Scientist: The target is poly(A) polymerase from Lachnospiraceae, with this sequence: MKIDKVKDIDQLFEVVDGCDGGVTLVTTEGDRLNIKSKLTQYVALSYIFTAGSRIGEMELLADKPEDEAKLKAYIDSQSK

The starting nanobody is: QVQLVESGGGLVQAGGSLRLSCAASGFIFSKHEDWWYRQAPGKEREWVAAITSSGGLTWYADSVKGRFTISRDNAKNTVYLQMNSLKPEDTAVYYCNVKERLGPNVWEHYWGQGTQVTVSA

Colleague: All structures and binding effects here are computed rather than measured.

Scientist: Numbering each chain sequentially, the first trial changes the binder's K to T at position 31, L to F at 57, T to K at 58 and N to G at 105. L57 rests against target A73 and Y74, while the others only graze the target. What happens?

Colleague: The variant is predicted to bind more weakly. No reliable pose emerges to explain why, and the starting design remains the parent sequence.

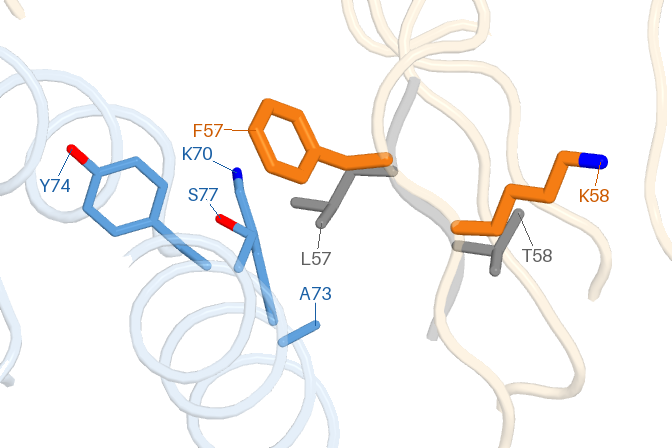
L to F at position 57 and T to K at 58 (old side chains gray, new orange), with target K70, A73 and Y74 (blue). Each close-up shows one of several predicted models, with close polar atoms joined by dashes; some don't hold up in repeat predictions, and the text doesn't count them.

Scientist: Next come L to M at position 57, T to Y at 58, W to L at 59 and H to T at 109. W59 lies against target A69 and K70, and H109 hydrogen-bonds to target D20.

Colleague: That is predicted to be severely damaging, with no dependable pose. Losing the broad ring or the hydrogen bond could contribute.

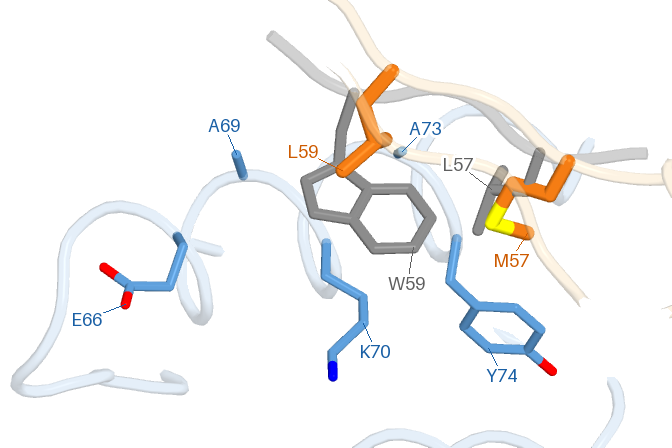
L to M at position 57 and W to L at 59, with target A69, K70, A73 and Y74.

Scientist: What about W to D at position 59 with W to L at 107? W107 covers target G18.

Colleague: Binding is predicted to be much weaker. Aspartate may be a poor substitute for a ring lying on a helix, particularly near the target's acidic E66.

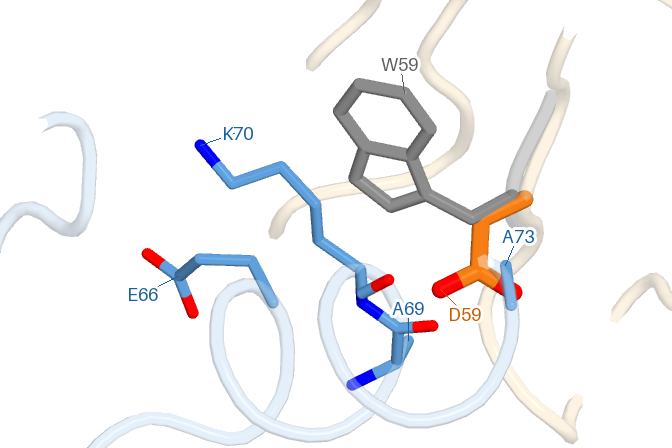
W to D at position 59, overlaid on the parent pose, with target E66, A69 and K70.

Scientist: And E to T at position 33 with L to F at 57? E33 forms a salt bridge with target K70.

Colleague: The pair is predicted to be tolerated, without gain, so the parent sequence stays. The pose shifts: T33 hydrogen-bonds to target E14, F57 meets target Q11, Y74 and S77, and W59 leaves target A69 and K70. Gains and losses may cancel.

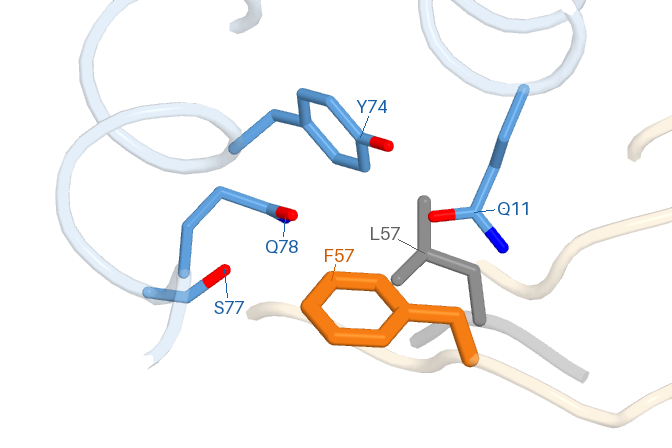
L to F at position 57, with the old binder overlaid on the new pose beside target Q11, Y74 and S77.

Scientist: Consider W to F at position 35, R to Y at 101 and W to N at 107. W35 touches target E66, W107 touches target G18, and R101 has no steady partner.

Colleague: This variant is predicted to bind more tightly and becomes the parent sequence. F35 keeps target E66, Y101 covers target G18 and hydrogen-bonds to target K70, and N107 hydrogen-bonds to target D20. Binder Y37 and W59 also gain hydrogen bonds to target E66. Glycine leaves room for a ring, so tyrosine may take over that packing while asparagine serves the neighboring acid, though no change is isolated.

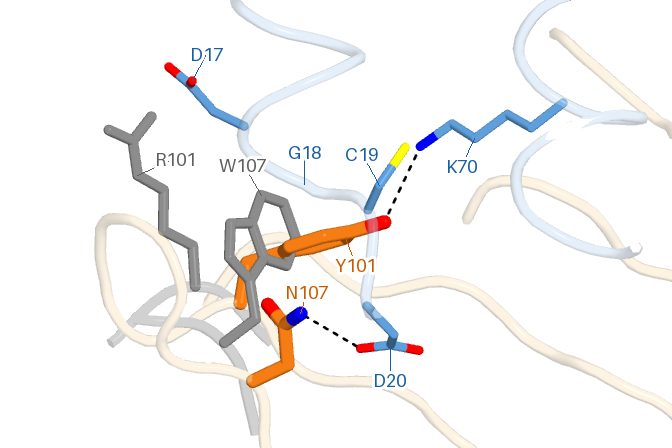
W to N at position 107 and R to Y at 101, with target G18, D20 and K70.

Scientist: Now take W to Y at position 59, N to Y at 105 and N to D at 107. The old residues hydrogen-bond to the target's E66 backbone, K36 and D20, respectively.

Colleague: These changes are predicted to destabilize the complex greatly. One plausible cause is repulsion between the new aspartate and target D20.

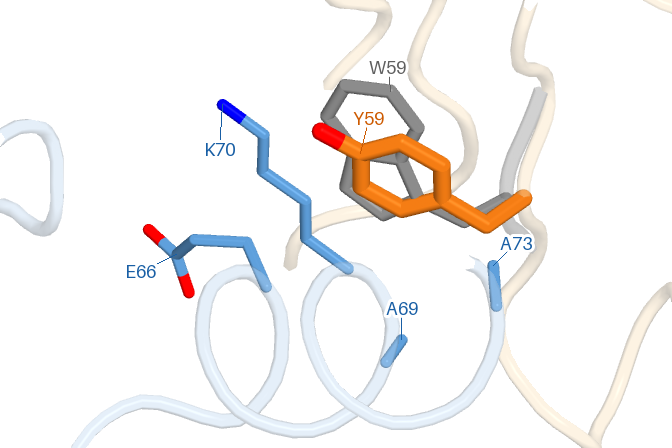
W to Y at position 59, overlaid on the parent pose, with target E66, A69 and K70.

Scientist: How do T to V at position 58 and K to L at 99 fare? T58 grazes target A73, while K99 salt-bridges target D20 and hydrogen-bonds to the target's G18 backbone.

Colleague: They are predicted to be highly damaging. Leucine can make neither of lysine's polar contacts, which probably matters.

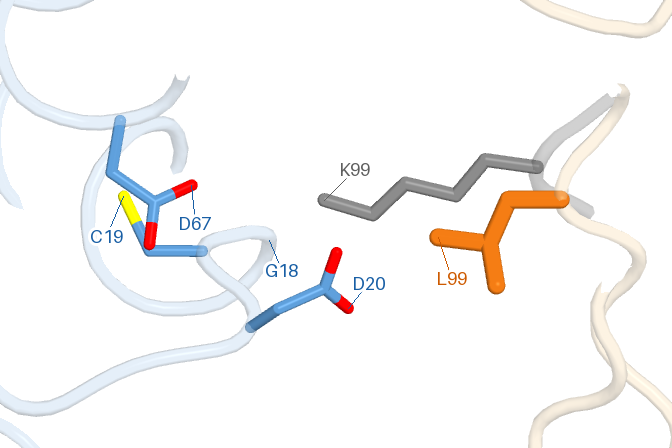
K to L at position 99, overlaid on the parent pose, with target G18 and D20.

Scientist: Then K to A at position 99, N to S at 105 and N to S at 107, where the old residues engage target G18, D20 and K36?

Colleague: Much weaker binding is predicted. Alanine removes the positive charge, and the serines may be too short to keep the asparagines' hydrogen bonds.

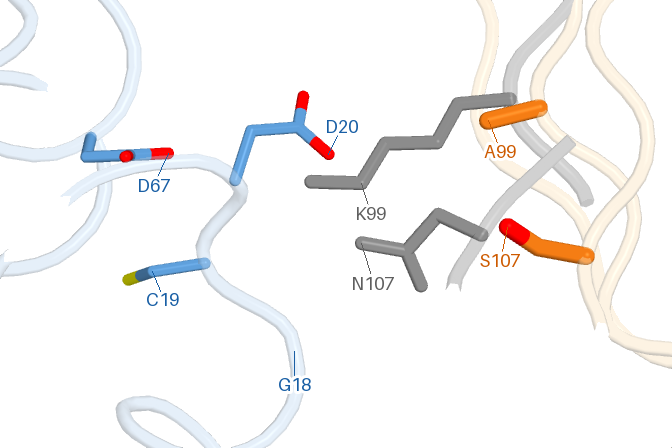
K to A at position 99 and N to S at 107, overlaid on the parent pose, with target G18 and D20.

Scientist: The next trial has F to T at position 35, Y to I at 101 and N to Y at 105. On the target, F35 contacts E66, Y101 contacts G18 and K70, and N105 contacts K36.

Colleague: It is predicted to bind more weakly. In a shifted pose, T35 only brushes target K70, I101 meets target D17 and G18, and Y105 lies against target G21, G22 and K36, hydrogen-bonding to target N34. Binder W47 trades target P65, E66 and A69 for A73, a loss the new contacts may not repay.

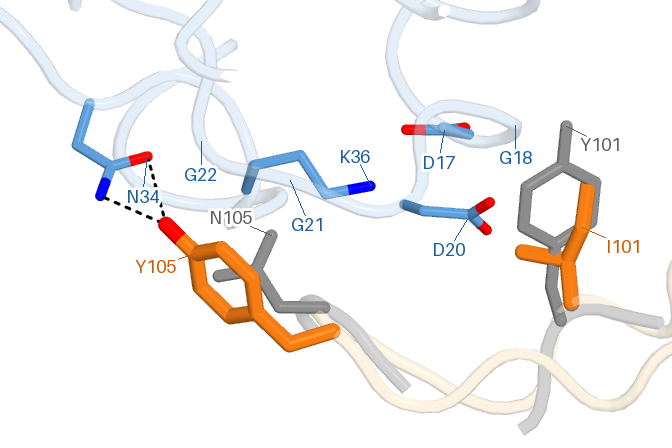
N to Y at position 105 and Y to I at 101, with the old binder overlaid on the new pose beside target G18, N34 and K36.

Scientist: What of F to W at position 35, L to S at 57 and K to Y at 99? The old residues meet target E66, A73 and Y74, and G18 and D20, respectively.

Colleague: The set is predicted to be strongly destabilizing. The starting design accommodates W35, so lost leucine packing or lost charge seems the likelier cause.

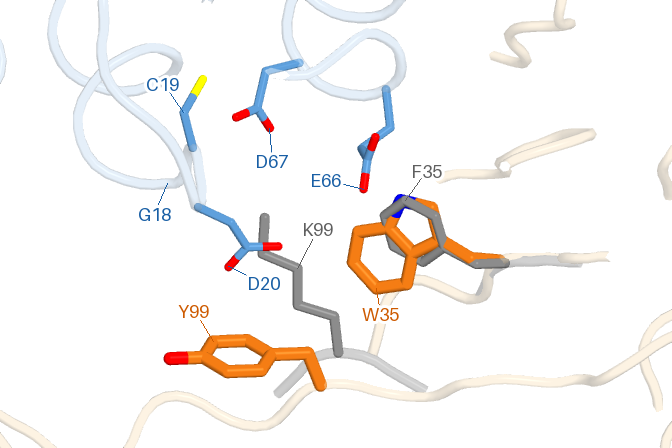
K to Y at position 99 and F to W at 35, overlaid on the parent pose, with target D20 and E66.

Scientist: Take L to F at position 57, K to R at 99, Y to N at 101 and N to D at 105. Their current target partners include Y74, D20, G18 and K36, in that order.

Colleague: This variant is predicted to bind far more weakly. Removing the ring over target G18 may hurt, but without a reliable pose the cause stays open.

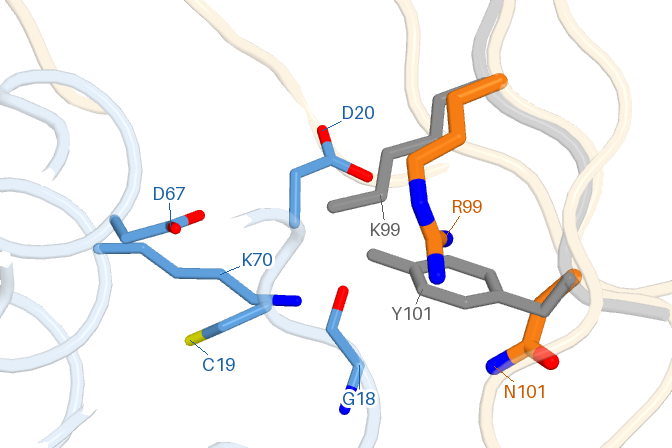
K to R at position 99 and Y to N at 101, overlaid on the parent pose, with target G18, D20 and K70.

Scientist: And E to T at position 33 with N to G at 105? E33 pairs with target K70, and N105 with target K36.

Colleague: Heavy damage is predicted. Losing both polar links may be too much, although T33 is tolerated in the earlier combination with F57.

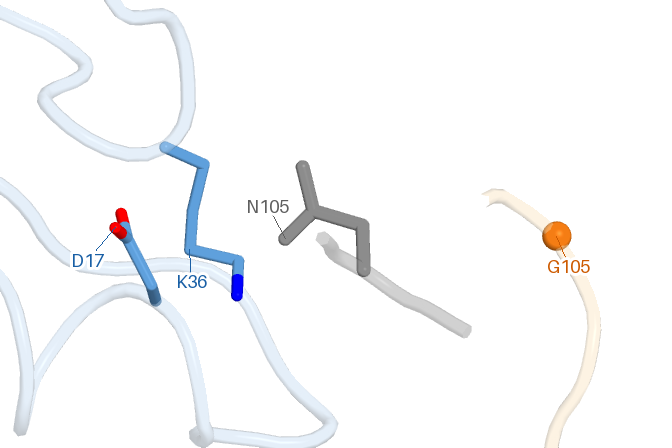
N to G at position 105, overlaid on the parent pose, with target D17 and K36.

Scientist: Next are E to R at position 33, L to R at 57 and N to D at 107, whose present target partners include K70, Y74 and D20.

Colleague: They are predicted to destabilize the complex severely. Like charges are a plausible reason, as R33 would face target K70 and D107 would face target D20.

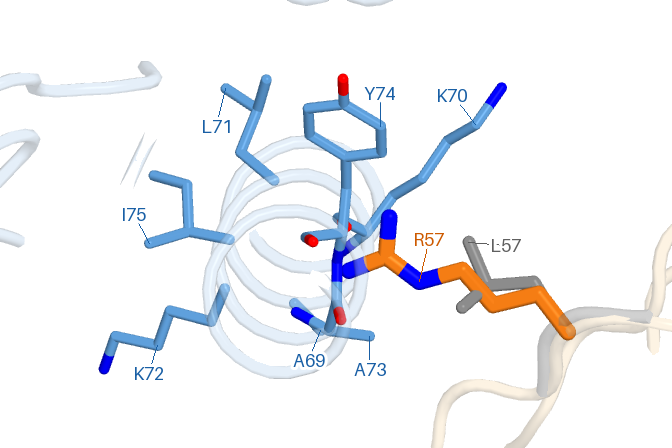
L to R at position 57, overlaid on the parent pose, with target K70, A73 and Y74.

Scientist: How about N to G at position 105, V to E at 106 and N to W at 107? The asparagines bond to target K36 and D20, and V106 has no steady contact.

Colleague: Predicted binding is much weaker. The asparagine bonds go, and the added acid may be unwelcome near target D17 and D20.

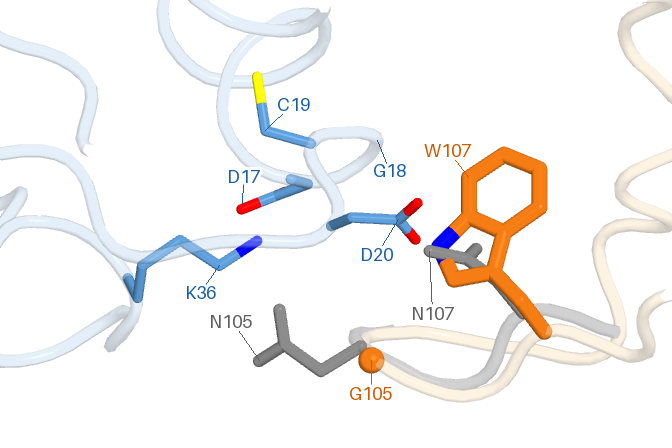
N to W at position 107 and N to G at 105, with target D17, D20 and K36.

Scientist: What about K to R at position 99 with N to G at 105? K99 holds target G18 and D20, and N105 holds target K36.

Colleague: The pair is predicted to stabilize the complex and joins the parent sequence. R99 keeps lysine's contacts and adds a salt bridge to target D67, despite lying near the target's positive K70. G105 makes a backbone-to-backbone hydrogen bond with target D17. Arginine's broad charged end may suit two acids at once. Both changes also appear in losing trials, so their companions seem to matter.

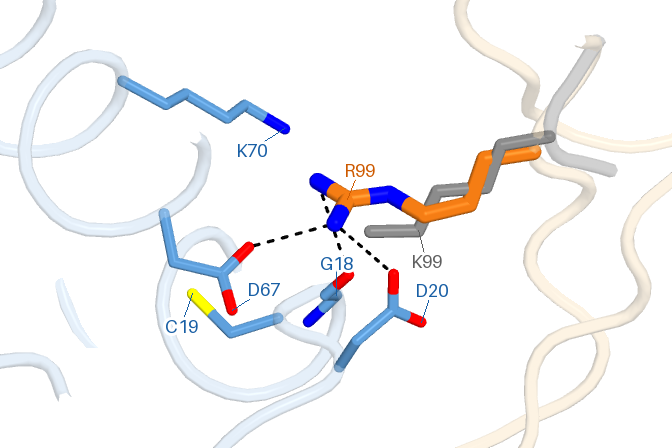
K to R at position 99, with target G18, D20, D67 and K70.

Scientist: Then E to R at position 33 and Y to H at 101? E33 touches and salt-bridges target K70, while Y101 now lies on target D17 and G18.

Colleague: That is predicted to be very damaging. Charge reversal beside target K70 is again suspect, and histidine offers less packing surface.

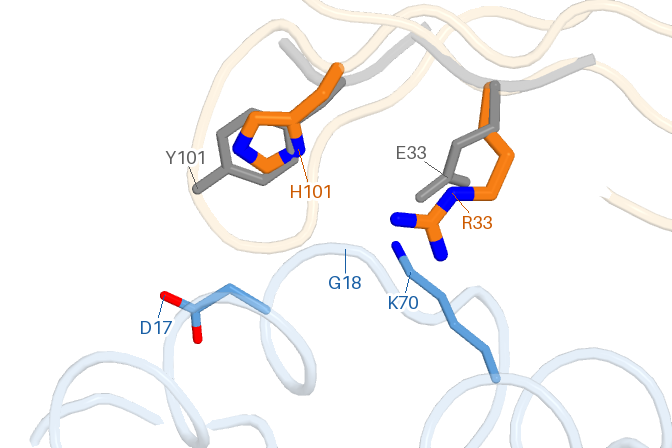
E to R at position 33 and Y to H at 101, overlaid on the parent pose, with target D17, G18 and K70.

Scientist: Consider F to S at position 29, D to I at 34, T to I at 58 and G to A at 103. The first two lack steady contacts, and the others skim target A73 and D17.

Colleague: Together they are predicted to be advantageous and are carried forward. The new residues touch the target as little as the old. Binder L57 gains packing against target K70 as E33 loses it, but the contacts do not explain the improvement.

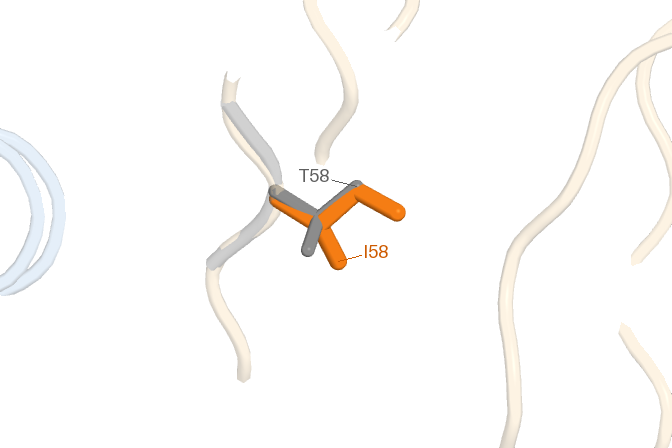
T to I at position 58, with no target residue close enough to draw.

Scientist: And F to A at position 35, A to G at 103, G to H at 105 and V to A at 106? F35 touches target E66, G105 bonds to the target's D17 backbone, and the other two brush that aspartate.

Colleague: The variant is predicted to bind far more weakly, with no dependable pose. Losing the ring may leave a gap, and histidine may resist a loop shape that glycine allows.

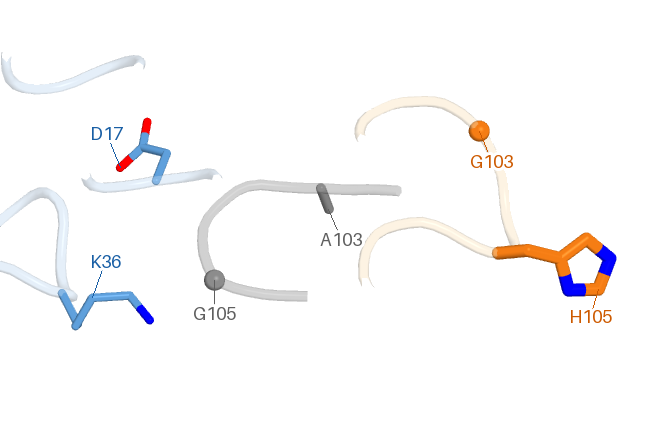
G to H at position 105 and A to G at 103, overlaid on the parent pose, with target D17 and K36.

Scientist: Which design comes out best?

Colleague: The parent sequence carrying S29, I34, F35, I58, R99, Y101, A103, G105 and N107 is predicted to bind far more tightly than the start, with a confidently modelled interface: QVQLVESGGGLVQAGGSLRLSCAASGFISSKHEIFWYRQAPGKEREWVAAITSSGGLIWYADSVKGRFTISRDNAKNTVYLQMNSLKPEDTAVYYCNVREYLAPGVNEHYWGQGTQVTVSA

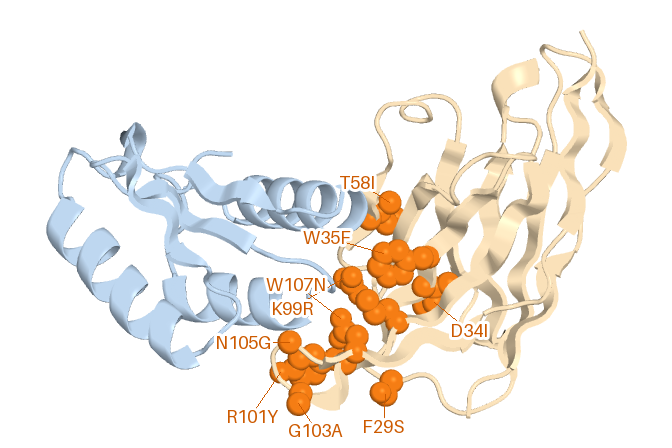
The final complex, with the target pale blue, the binder pale orange and side chains that differ from the start as orange spheres.

Scientist: So what does this target want from a binder?

Colleague: The predictions favor a positive residue at binder position 99, with arginine reaching both target D20 and D67, supported by the hydrogen-bond donors N107 and H109 around D20. Beside them, Y101 covers target D17 and G18, while P104 and a small G105 fit against target D17.

Along the target helix from P65 to Y74, they favor aromatic and nonpolar side chains, namely binder F35, Y37, W47, L57 and W59, with acidic E33 pairing with target K70.

They disfavor removing the charge at binder position 99, arginine at 33, aspartate at 107, and shrinking F35, W59 or Y101. Every trial combines changes, so these preferences for single positions remain inferences.